# Mutating a minibinder against a sigma-70 region 4 protein

The target is a bacterial RNA polymerase sigma-70 region 4 domain-containing protein.

Target sequence: MKITRKDIANYKLLGVLLEKDRQKLTDYIEKRPSCYAGKVYGSNPQFPYEPRGFSVSGCNEYEIAQMKEWEQKCREMEIKVQEDIERLKNLTIGIDRLIADCTDLEDKMILEYVKDGKSQQQIAMEIGLDQSVVSRRIKKYVSE

Starting binder sequence: SIITKLYKALKTTDDKKTTTDILREIAIENPELEDNVRILTTITTRYDRETVKEIIKELIRIIQ

Computed backbone of the complex, before any changes:
Amino acid sequence: MKITRKDIANYKLLGVLLEKDRQKLTDYIEKRPSCYAGKVYGSNPQFPYEPRGFSVSGCNEYEIAQMKEWEQKCREMEIKVQEDIERLKNLTIGIDRLIADCTDLEDKMILEYVKDGKSQQQIAMEIGLDQSVVSRRIKKYVSE
Amino acid sequence: SIITKLYKALKTTDDKKTTTDILREIAIENPELEDNVRILTTITTRYDRETVKEIIKELIRIIQ
């Protein structure tokens, strides 16, 4: 069994898309709107009877709406990340079979990195081979 | 050729419509690349020009 150059391009493309979608989600999670918990700390508004670490009052309608919007956008971004994961899973069924059938342990490692979307330079660095050797090893499994 | 169109797209990353039109031409002329173009178009519409430039450069390296 062999993979194609378009398959290798797809591993890279989808890897980048997944990475960027995850990064966008992570960055957006950090933009979580503050609720009155911060005001409680800064204002010292007499909460002697509240359990420590729990804020009780006081998100106004505007703050509640911002929190709900943030939650909805996080959900939408999570769905896109999950879609990327499923696409990558389906796309890699073929190379996973190729790896399972491969008898050379070093070639197995090289093919795992190809599946991960790594460049030949990165693979060479990780395994400790010249890039020309990595290129030649990969060519054994690539159709025209 | 695919390479020529990718270089053309690389020059137009400021204009997402022009870039996606070029990518669509690649898919029409090369139906076997429909999945590749779909993913690249998604990246192009979602992310900034620097991300798009980086991935197009990598694709050119892979294809050459």

All structures and binding outcomes described here are computed predictions, not measurements.

## 1. Glutamate 58 to isoleucine

Mutating the binder's glutamate 58 to isoleucine gives much weaker computed binding. In the parent sequence, Glu58 lies in helix 4 against target Lys12, whereas the variant cannot be placed reliably on the target. A negative charge may be useful beside the lysine in this setting, but that contact alone does not explain so large a loss. The starting sequence remains the parent.

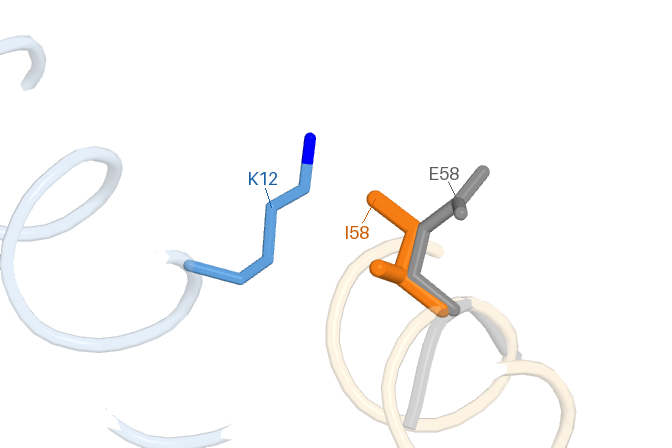
Glutamate 58 to isoleucine beside target Lys12, overlaid on the parent's pose, with the old side chain gray, the new one orange and target residues blue. Here and below, any dashes link polar atoms that lie close in one sampled model; the text counts only contacts that most of the models share.

## 2. Arginine 46 to aspartate

With arginine 46 changed to aspartate, the binder is expected to bind far less tightly. Arg46, in helix 3, forms a salt bridge with target Asp21 and rests against target Lys80 despite their like charges. The variant has no dependable binding position. Aspartate might suit the lysine, but it probably turns the attraction to Asp21 into repulsion. Arg46 is retained.

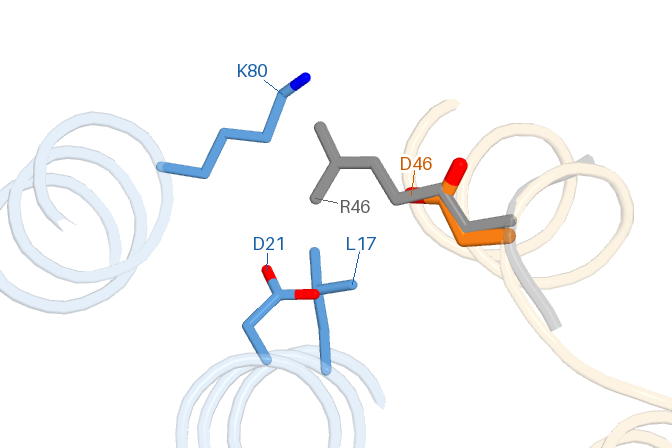
Arginine 46 to aspartate, overlaid on the parent's pose, with target Leu17, Asp21 and Lys80.

## 3. Leucine 59 to phenylalanine

When leucine 59 is mutated to phenylalanine, binding is predicted to strengthen. Both side chains reach from helix 4 to target Ala9 and Leu13, so the larger aromatic ring may simply cover this nonpolar patch more fully.

Other contacts shift as well. Binder Glu32 now meets target Lys6, and binder Ile39 reaches target Asn10 and Arg87. Binder Tyr47 loses its packing against target Asp21 while remaining hydrogen-bonded to it. This variant becomes the parent sequence.

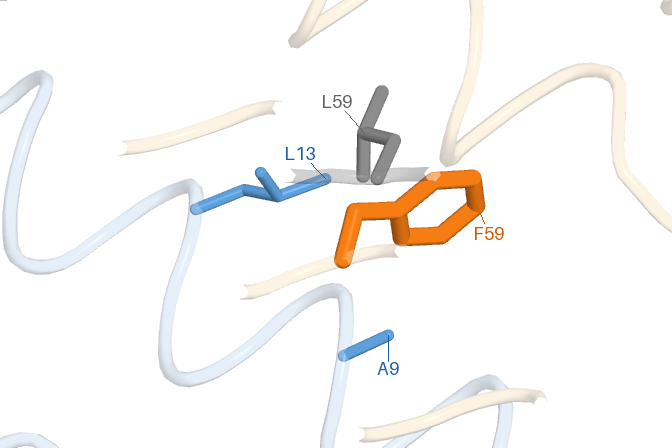
Leucine 59 to phenylalanine, with target Ala9 and Leu13.

## 4. Tyrosine 47 to glutamine

Following the mutation of tyrosine 47 to glutamine, the binder is predicted to hold the target much less tightly. From the loop after helix 3, Tyr47 lies against target Lys20 and hydrogen-bonds to the backbone of Lys20 and Asp21, as well as to the Asp21 side chain. No well-defined complex emerges for the variant. Glutamine can also form hydrogen bonds, which suggests that the reach and rigidity of the tyrosine ring matter. The mutation is discarded.

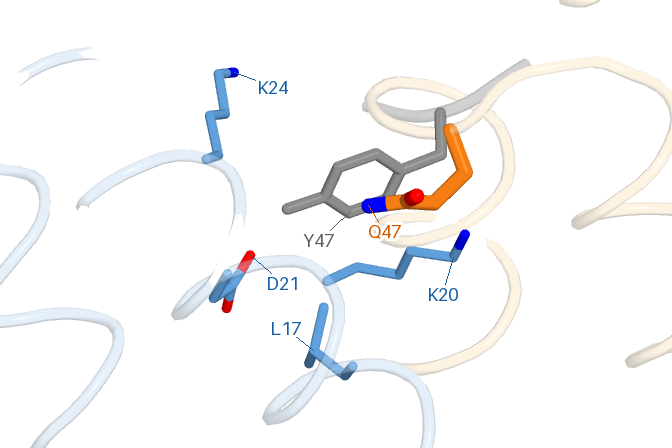
Tyrosine 47 to glutamine, overlaid on the parent's pose, with target Leu17, Lys20, Asp21 and Lys24.

## 5. Asparagine 36 to isoleucine, isoleucine 39 to valine and arginine 61 to isoleucine

Compared with the parent sequence, the binder carrying asparagine 36 to isoleucine, isoleucine 39 to valine and arginine 61 to isoleucine shows a large loss of predicted affinity. In the parent's helix 3, Asn36 hydrogen-bonds to target Asn10 and the backbone of target Lys6, while Ile39 touches target Asn10, Leu13, Leu14 and Arg87. In helix 4, binder Arg61 hydrogen-bonds to target Gln131.

The variant's placement is uncertain. An isoleucine side chain cannot make these hydrogen bonds, and valine offers less nonpolar surface, but the loss cannot be assigned to any one mutation. The parent is unchanged.

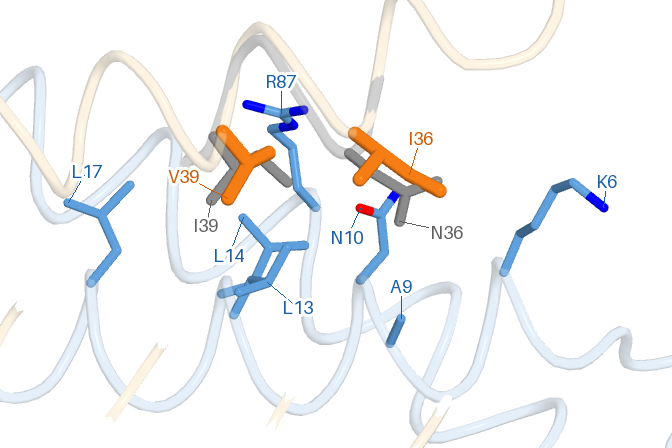
Isoleucine 39 to valine and asparagine 36 to isoleucine, overlaid on the parent's pose, with target residues including Lys6, Asn10, Leu13 and Leu14.

## 6. Leucine 40 to tryptophan

Introduced into this binder, leucine 40 to tryptophan is a major setback for predicted binding. Leu40 sits in helix 3 against target Leu13, and the variant finds no convincing fit on the target. Tryptophan is also hydrophobic, so the likely problem is its bulk, which could hold the helices apart. Leu40 stays.

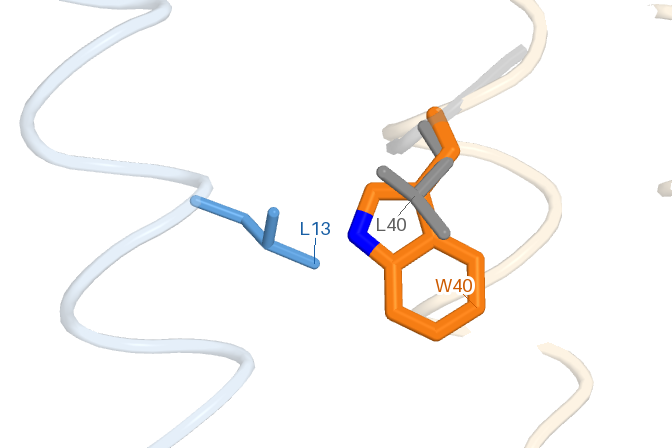
Leucine 40 to tryptophan, overlaid on the parent's pose, with target Leu13.

## 7. Glutamate 32 to tyrosine

Computed binding is much weaker for glutamate 32 to tyrosine. Glu32, in a binder loop, lies against target Lys6, which the tyrosine only grazes. Binder Leu33 also loses contact with Lys6, and binder Ile39 leaves target Arg87, although binder Tyr47 regains its packing with target Asp21. The negative charge plausibly helps hold this loop near the lysine. The parent keeps Glu32.

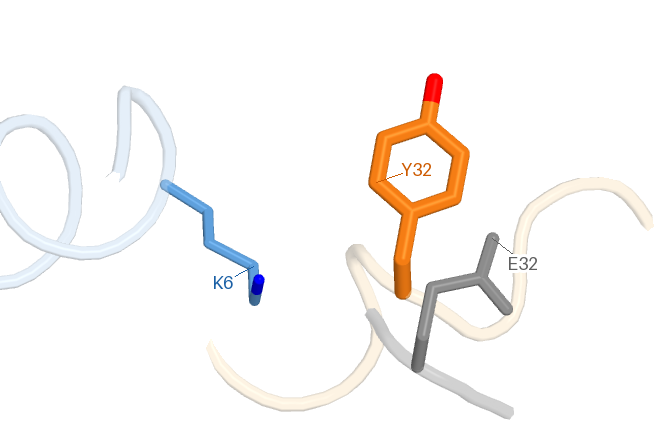
Glutamate 32 to tyrosine, with target Lys6.

## 8. Glutamate 32 to glutamine, asparagine 36 to arginine and glutamate 58 to arginine

With glutamate 32 to glutamine, asparagine 36 to arginine and glutamate 58 to arginine, the binder is expected to bind far less tightly. In the parent, Glu32 touches target Lys6, and Asn36 hydrogen-bonds to target Lys6 and Asn10. Binder Glu58 contacts target Lys12 and Ser119 and hydrogen-bonds to the backbone of target Gln120.

The variant adopts no reliable orientation. Together the mutations make the binder more positive opposite the target's lysines, so repulsion is a reasonable explanation, though their separate effects are unknown. None is carried forward.

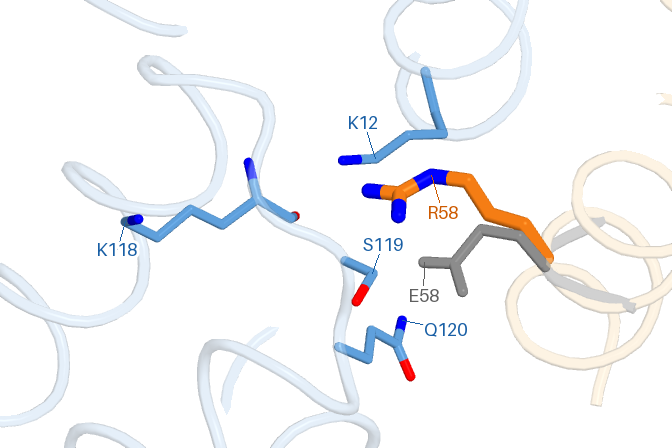
Glutamate 58 to arginine, overlaid on the parent's pose, with target Lys12, Lys118, Ser119 and Gln120.

## 9. Isoleucine 62 to tryptophan

When isoleucine 62 is mutated to tryptophan, modelled binding weakens sharply. Ile62, in helix 4, contacts target Ile8, Ala9 and Lys12. Tryptophan keeps these partners and adds target Val114, Gln120 and Ile138, while the backbone of binder Ile63 loses its hydrogen bond to target Arg5.

The large ring may displace the end of the helix, although the contacts do not fully account for the result. Touching more of the target does not necessarily improve a design. Ile62 is retained.

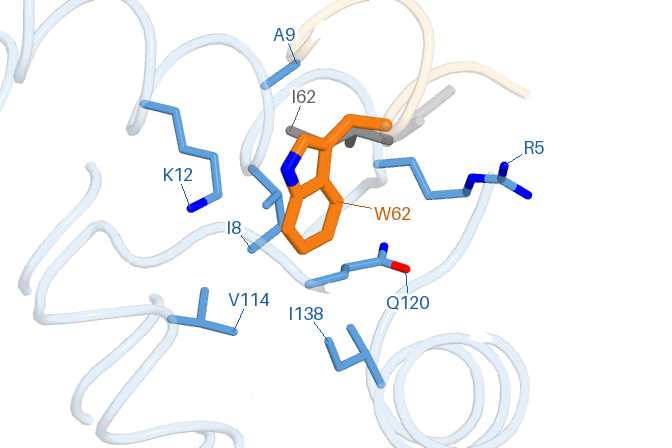
Isoleucine 62 to tryptophan, with target Arg5, Ile8, Ala9, Lys12, Val114, Gln120 and Ile138.

## 10. Tyrosine 47 to aspartate, isoleucine 55 to methionine and glutamine 64 to asparagine

Following the mutation of tyrosine 47 to aspartate, isoleucine 55 to methionine and glutamine 64 to asparagine, the binder is predicted to bind much less tightly. The parent's Tyr47 engages target Lys20 and Asp21, its Ile55 in helix 4 meets target Leu13 and Val16, and the backbone of its terminal Gln64 hydrogen-bonds to target Arg5 and Lys139.

Where the variant would sit is unclear. Aspartate removes the aromatic ring and could repel target Asp21, but the other mutations may contribute too. The parent stands.

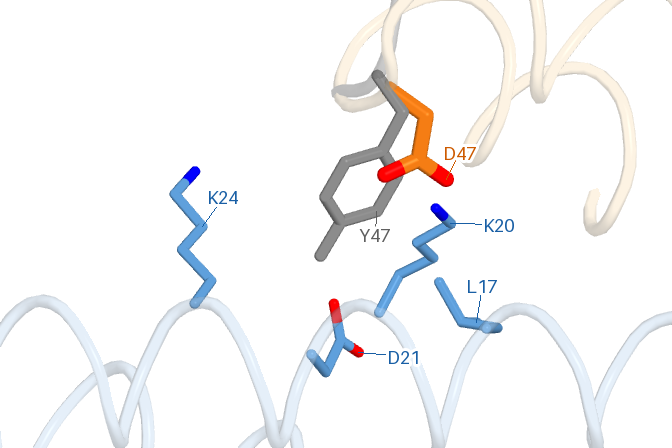
Tyrosine 47 to aspartate, overlaid on the parent's pose, with target Leu17, Lys20, Asp21 and Lys24.

## 11. Arginine 61 to isoleucine

Compared with the parent sequence, the binder carrying arginine 61 to isoleucine shows a gain in predicted affinity. The arginine's hydrogen bond to target Gln131 gives way to packing against target Gln120 and Gln131, and binder Ile55 gains contact with target Lys12. The benefit could come from this packing or from removing a long, positively charged side chain.

This mutation also appears in variant 5, so the loss there probably comes from the changes at binder positions 36 or 39. Ile61 joins Phe59 in the parent sequence.

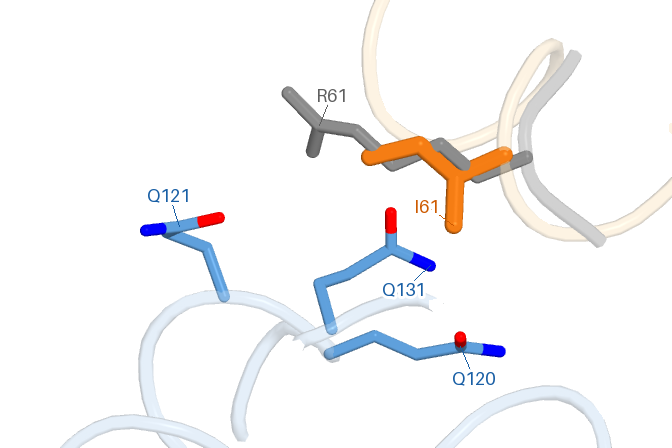
Arginine 61 to isoleucine, with target Gln120, Gln121 and Gln131.

## 12. Isoleucine 55 to tryptophan

Introduced into the new parent, isoleucine 55 to tryptophan is a severe setback for computed binding. Binder Ile55 fits against target Lys12, Leu13 and Val16, and no trustworthy arrangement is found for the variant. As at binder position 40, there seems to be too little room for an indole ring near target Leu13. The mutation is dropped.

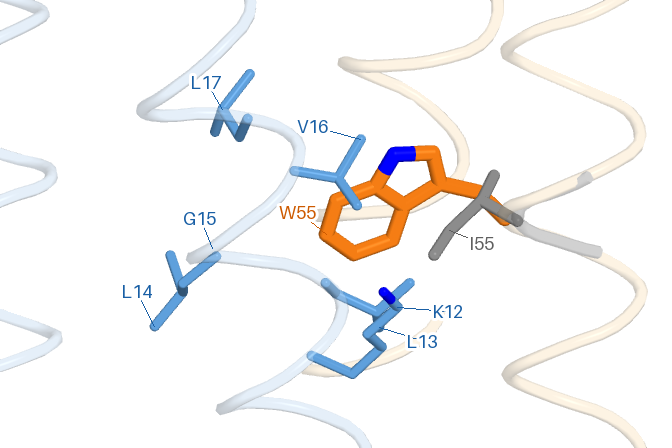
Isoleucine 55 to tryptophan, overlaid on the parent's pose, with target residues Lys12 through Leu17.

## 13. Isoleucine 61 to asparagine

Computed binding is essentially unaltered by isoleucine 61 to asparagine. The asparagine still touches target Gln131 but no longer reaches target Gln120. Since a small polar residue serves about as well as a nonpolar one, the gain in variant 11 probably owes more to removing arginine than to hydrophobic packing. The parent keeps Ile61.

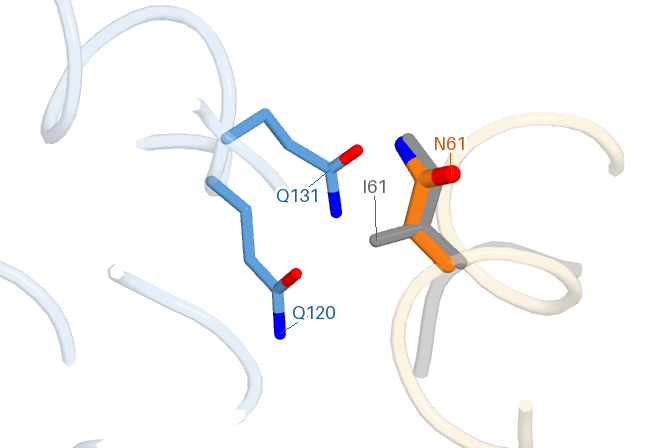
Isoleucine 61 to asparagine, with target Gln120 and Gln131.

## 14. Isoleucine 43 to alanine, tyrosine 47 to glutamine and glutamate 58 to isoleucine

With isoleucine 43 to alanine, tyrosine 47 to glutamine and glutamate 58 to isoleucine, the binder is expected to bind far less tightly. Ile43, in helix 3, lies against target Leu13 and Leu17, whereas alanine only brushes Leu17. Binder Gln47 still touches target Lys20 and hydrogen-bonds to Asp21, but lacks the tyrosine's bonds to the target backbone and its contact with Lys24. Binder Ile58 meets target Lys12 and Leu13, giving up Ser119 and Gln120.

Elsewhere, binder Thr51 loses its hydrogen bond to target Lys20, and binder Ile55 parts from target Lys12 and Leu13. Binder Arg46 gains salt bridges to target Glu83 and Asp84 and a backbone hydrogen bond to target Lys24. The binder appears to shift, with the new polar contacts failing to make up for what is lost. The variant is set aside.

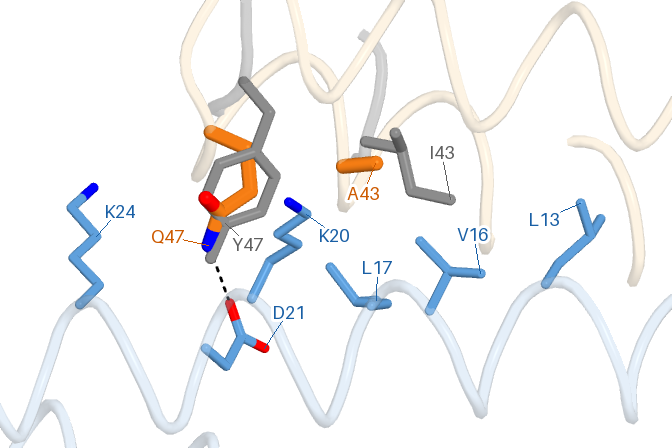
Tyrosine 47 to glutamine and isoleucine 43 to alanine, with target Leu13, Val16, Leu17, Lys20, Asp21 and Lys24.

## 15. Asparagine 36 to aspartate, arginine 38 to histidine and isoleucine 62 to lysine

When asparagine 36 to aspartate, arginine 38 to histidine and isoleucine 62 to lysine are applied together, binding is predicted to weaken greatly. The parent's Asn36 hydrogen-bonds to target Asn10 and the Lys6 backbone, its Arg38 in helix 3 lies near target Arg87, and its Ile62 contacts target Ile8, Ala9 and Lys12.

The variant has no clear binding geometry. Aspartate lacks asparagine's hydrogen-bond donor, and lysine would bring positive charge toward target Lys12. Either could matter, as could the histidine. The parent is unchanged.

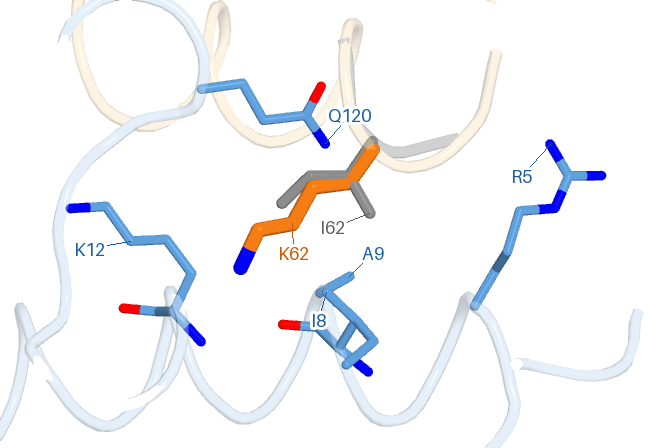
Isoleucine 62 to lysine, overlaid on the parent's pose, with target Arg5, Ile8, Ala9, Lys12 and Gln120.

## 16. Tyrosine 7 to aspartate, aspartate 15 to leucine and asparagine 36 to isoleucine

Following the mutation of tyrosine 7 to aspartate, aspartate 15 to leucine and asparagine 36 to isoleucine, the binder is predicted to hold the target far less tightly. Neither Tyr7, in binder helix 1, nor Asp15, in a binder loop, touches the target consistently, and the variant cannot be positioned with confidence. Loss of the Asn36 hydrogen bonds is a plausible cause, shared with variant 5, although the other mutations could disturb the binder's own fold. None is kept.

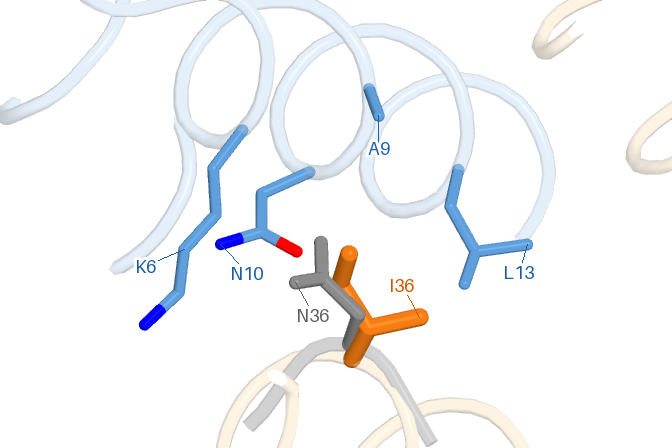
Asparagine 36 to isoleucine, with target Lys6, Ala9, Asn10 and Leu13.

## 17. Arginine 38 to isoleucine

Compared with the parent sequence, the binder carrying arginine 38 to isoleucine shows a large loss of predicted affinity. The mutation removes a like charge near target Arg87, which might seem helpful, but the isoleucine makes no lasting contact with the target. Binder Ile43 also loses target Leu13, and binder Glu58 loses target Ser119 and Gln120. The local contacts do not explain the result, and the effect may be indirect. Arg38 stays.

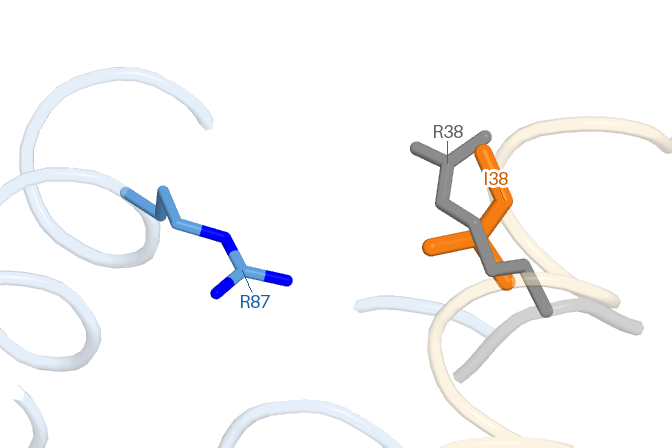
Arginine 38 to isoleucine, with target Arg87.

## 18. Leucine 33 to tyrosine, isoleucine 55 to alanine and glutamate 58 to isoleucine

Introduced together, leucine 33 to tyrosine, isoleucine 55 to alanine and glutamate 58 to isoleucine improve predicted binding. Tyr33, in a binder loop, rests against target Lys6 as leucine does. Binder Ala55 only skims target Leu13 and gives up Lys12 and Val16. Binder Ile58 keeps target Lys12 but loses Ser119 and the hydrogen bond to Gln120. Meanwhile, binder Ile61 exchanges target Gln120 for Ser119, binder Ile62 gains target Gly117, and binder Ile43 loses target Leu13.

Ile58 is strongly unfavorable in variant 1, so its effect appears to depend on the surrounding sequence. A smaller residue at position 55 may let helix 4 settle differently, but no single mutation can be credited. All three are carried forward.

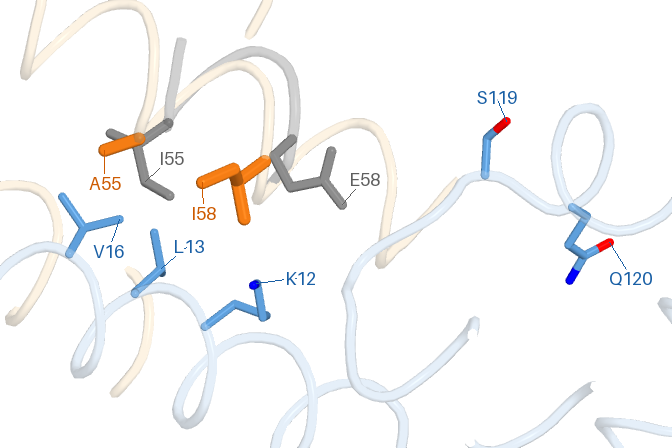
Glutamate 58 to isoleucine and isoleucine 55 to alanine, with target Lys12, Leu13, Val16, Ser119 and Gln120.

## The final design

Variant 18 is the best design overall, differing from the start by Tyr33, Ala55, Ile58, Phe59 and Ile61. Its predicted binding is far better than that of the starting binder, and its interface is modelled with confidence.

Final binder sequence: SIITKLYKALKTTDDKKTTTDILREIAIENPEYEDNVRILTTITTRYDRETVKEAIKIFIIIIQ

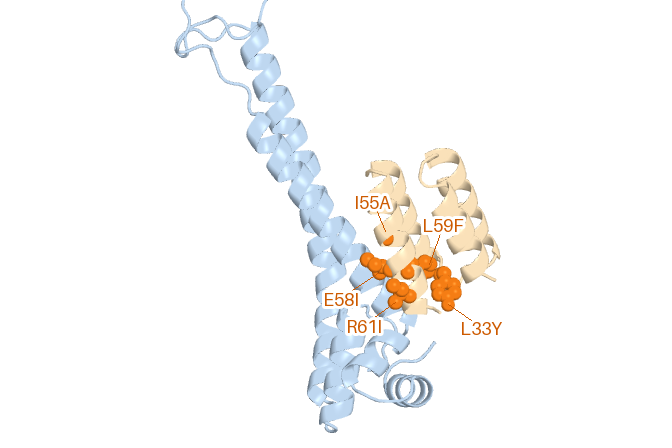
The final complex, with the target pale blue, the binder pale orange and the side chains that differ from the start as orange spheres.

## What this target wants from a binder

The predictions favor a closely fitted nonpolar face against the target helix bearing Ile8, Ala9, Leu13, Leu14, Val16 and Leu17. The binder supplies it through Ile39, Leu40, Thr42 and Ile43 in helix 3 and Phe59 and Ile62 in helix 4. Phenylalanine is preferred to leucine at position 59, but tryptophan is strongly disfavored at 40, 55 and 62.

They also favor specific polar partners at each end of this face. At one end, binder Arg46 pairs with target Asp21, while binder Tyr47 provides a ring and hydrogen bonds around target Lys20 and Asp21. At the other, binder Glu32 and Asn36 engage target Lys6, with Asn36 also bonding to target Asn10. Every variant lacking Asn36 fares much worse, although each carries other mutations too.

At binder position 61, the predictions prefer an uncharged isoleucine or asparagine to arginine, yet they favor keeping Arg38. They support Tyr33, Ala55 and Ile58 only as a set. The changes they discourage are oversized side chains on the nonpolar face, replacement of the polar residues at its ends and, less certainly, added positive charge opposite target Lys6 and Lys12.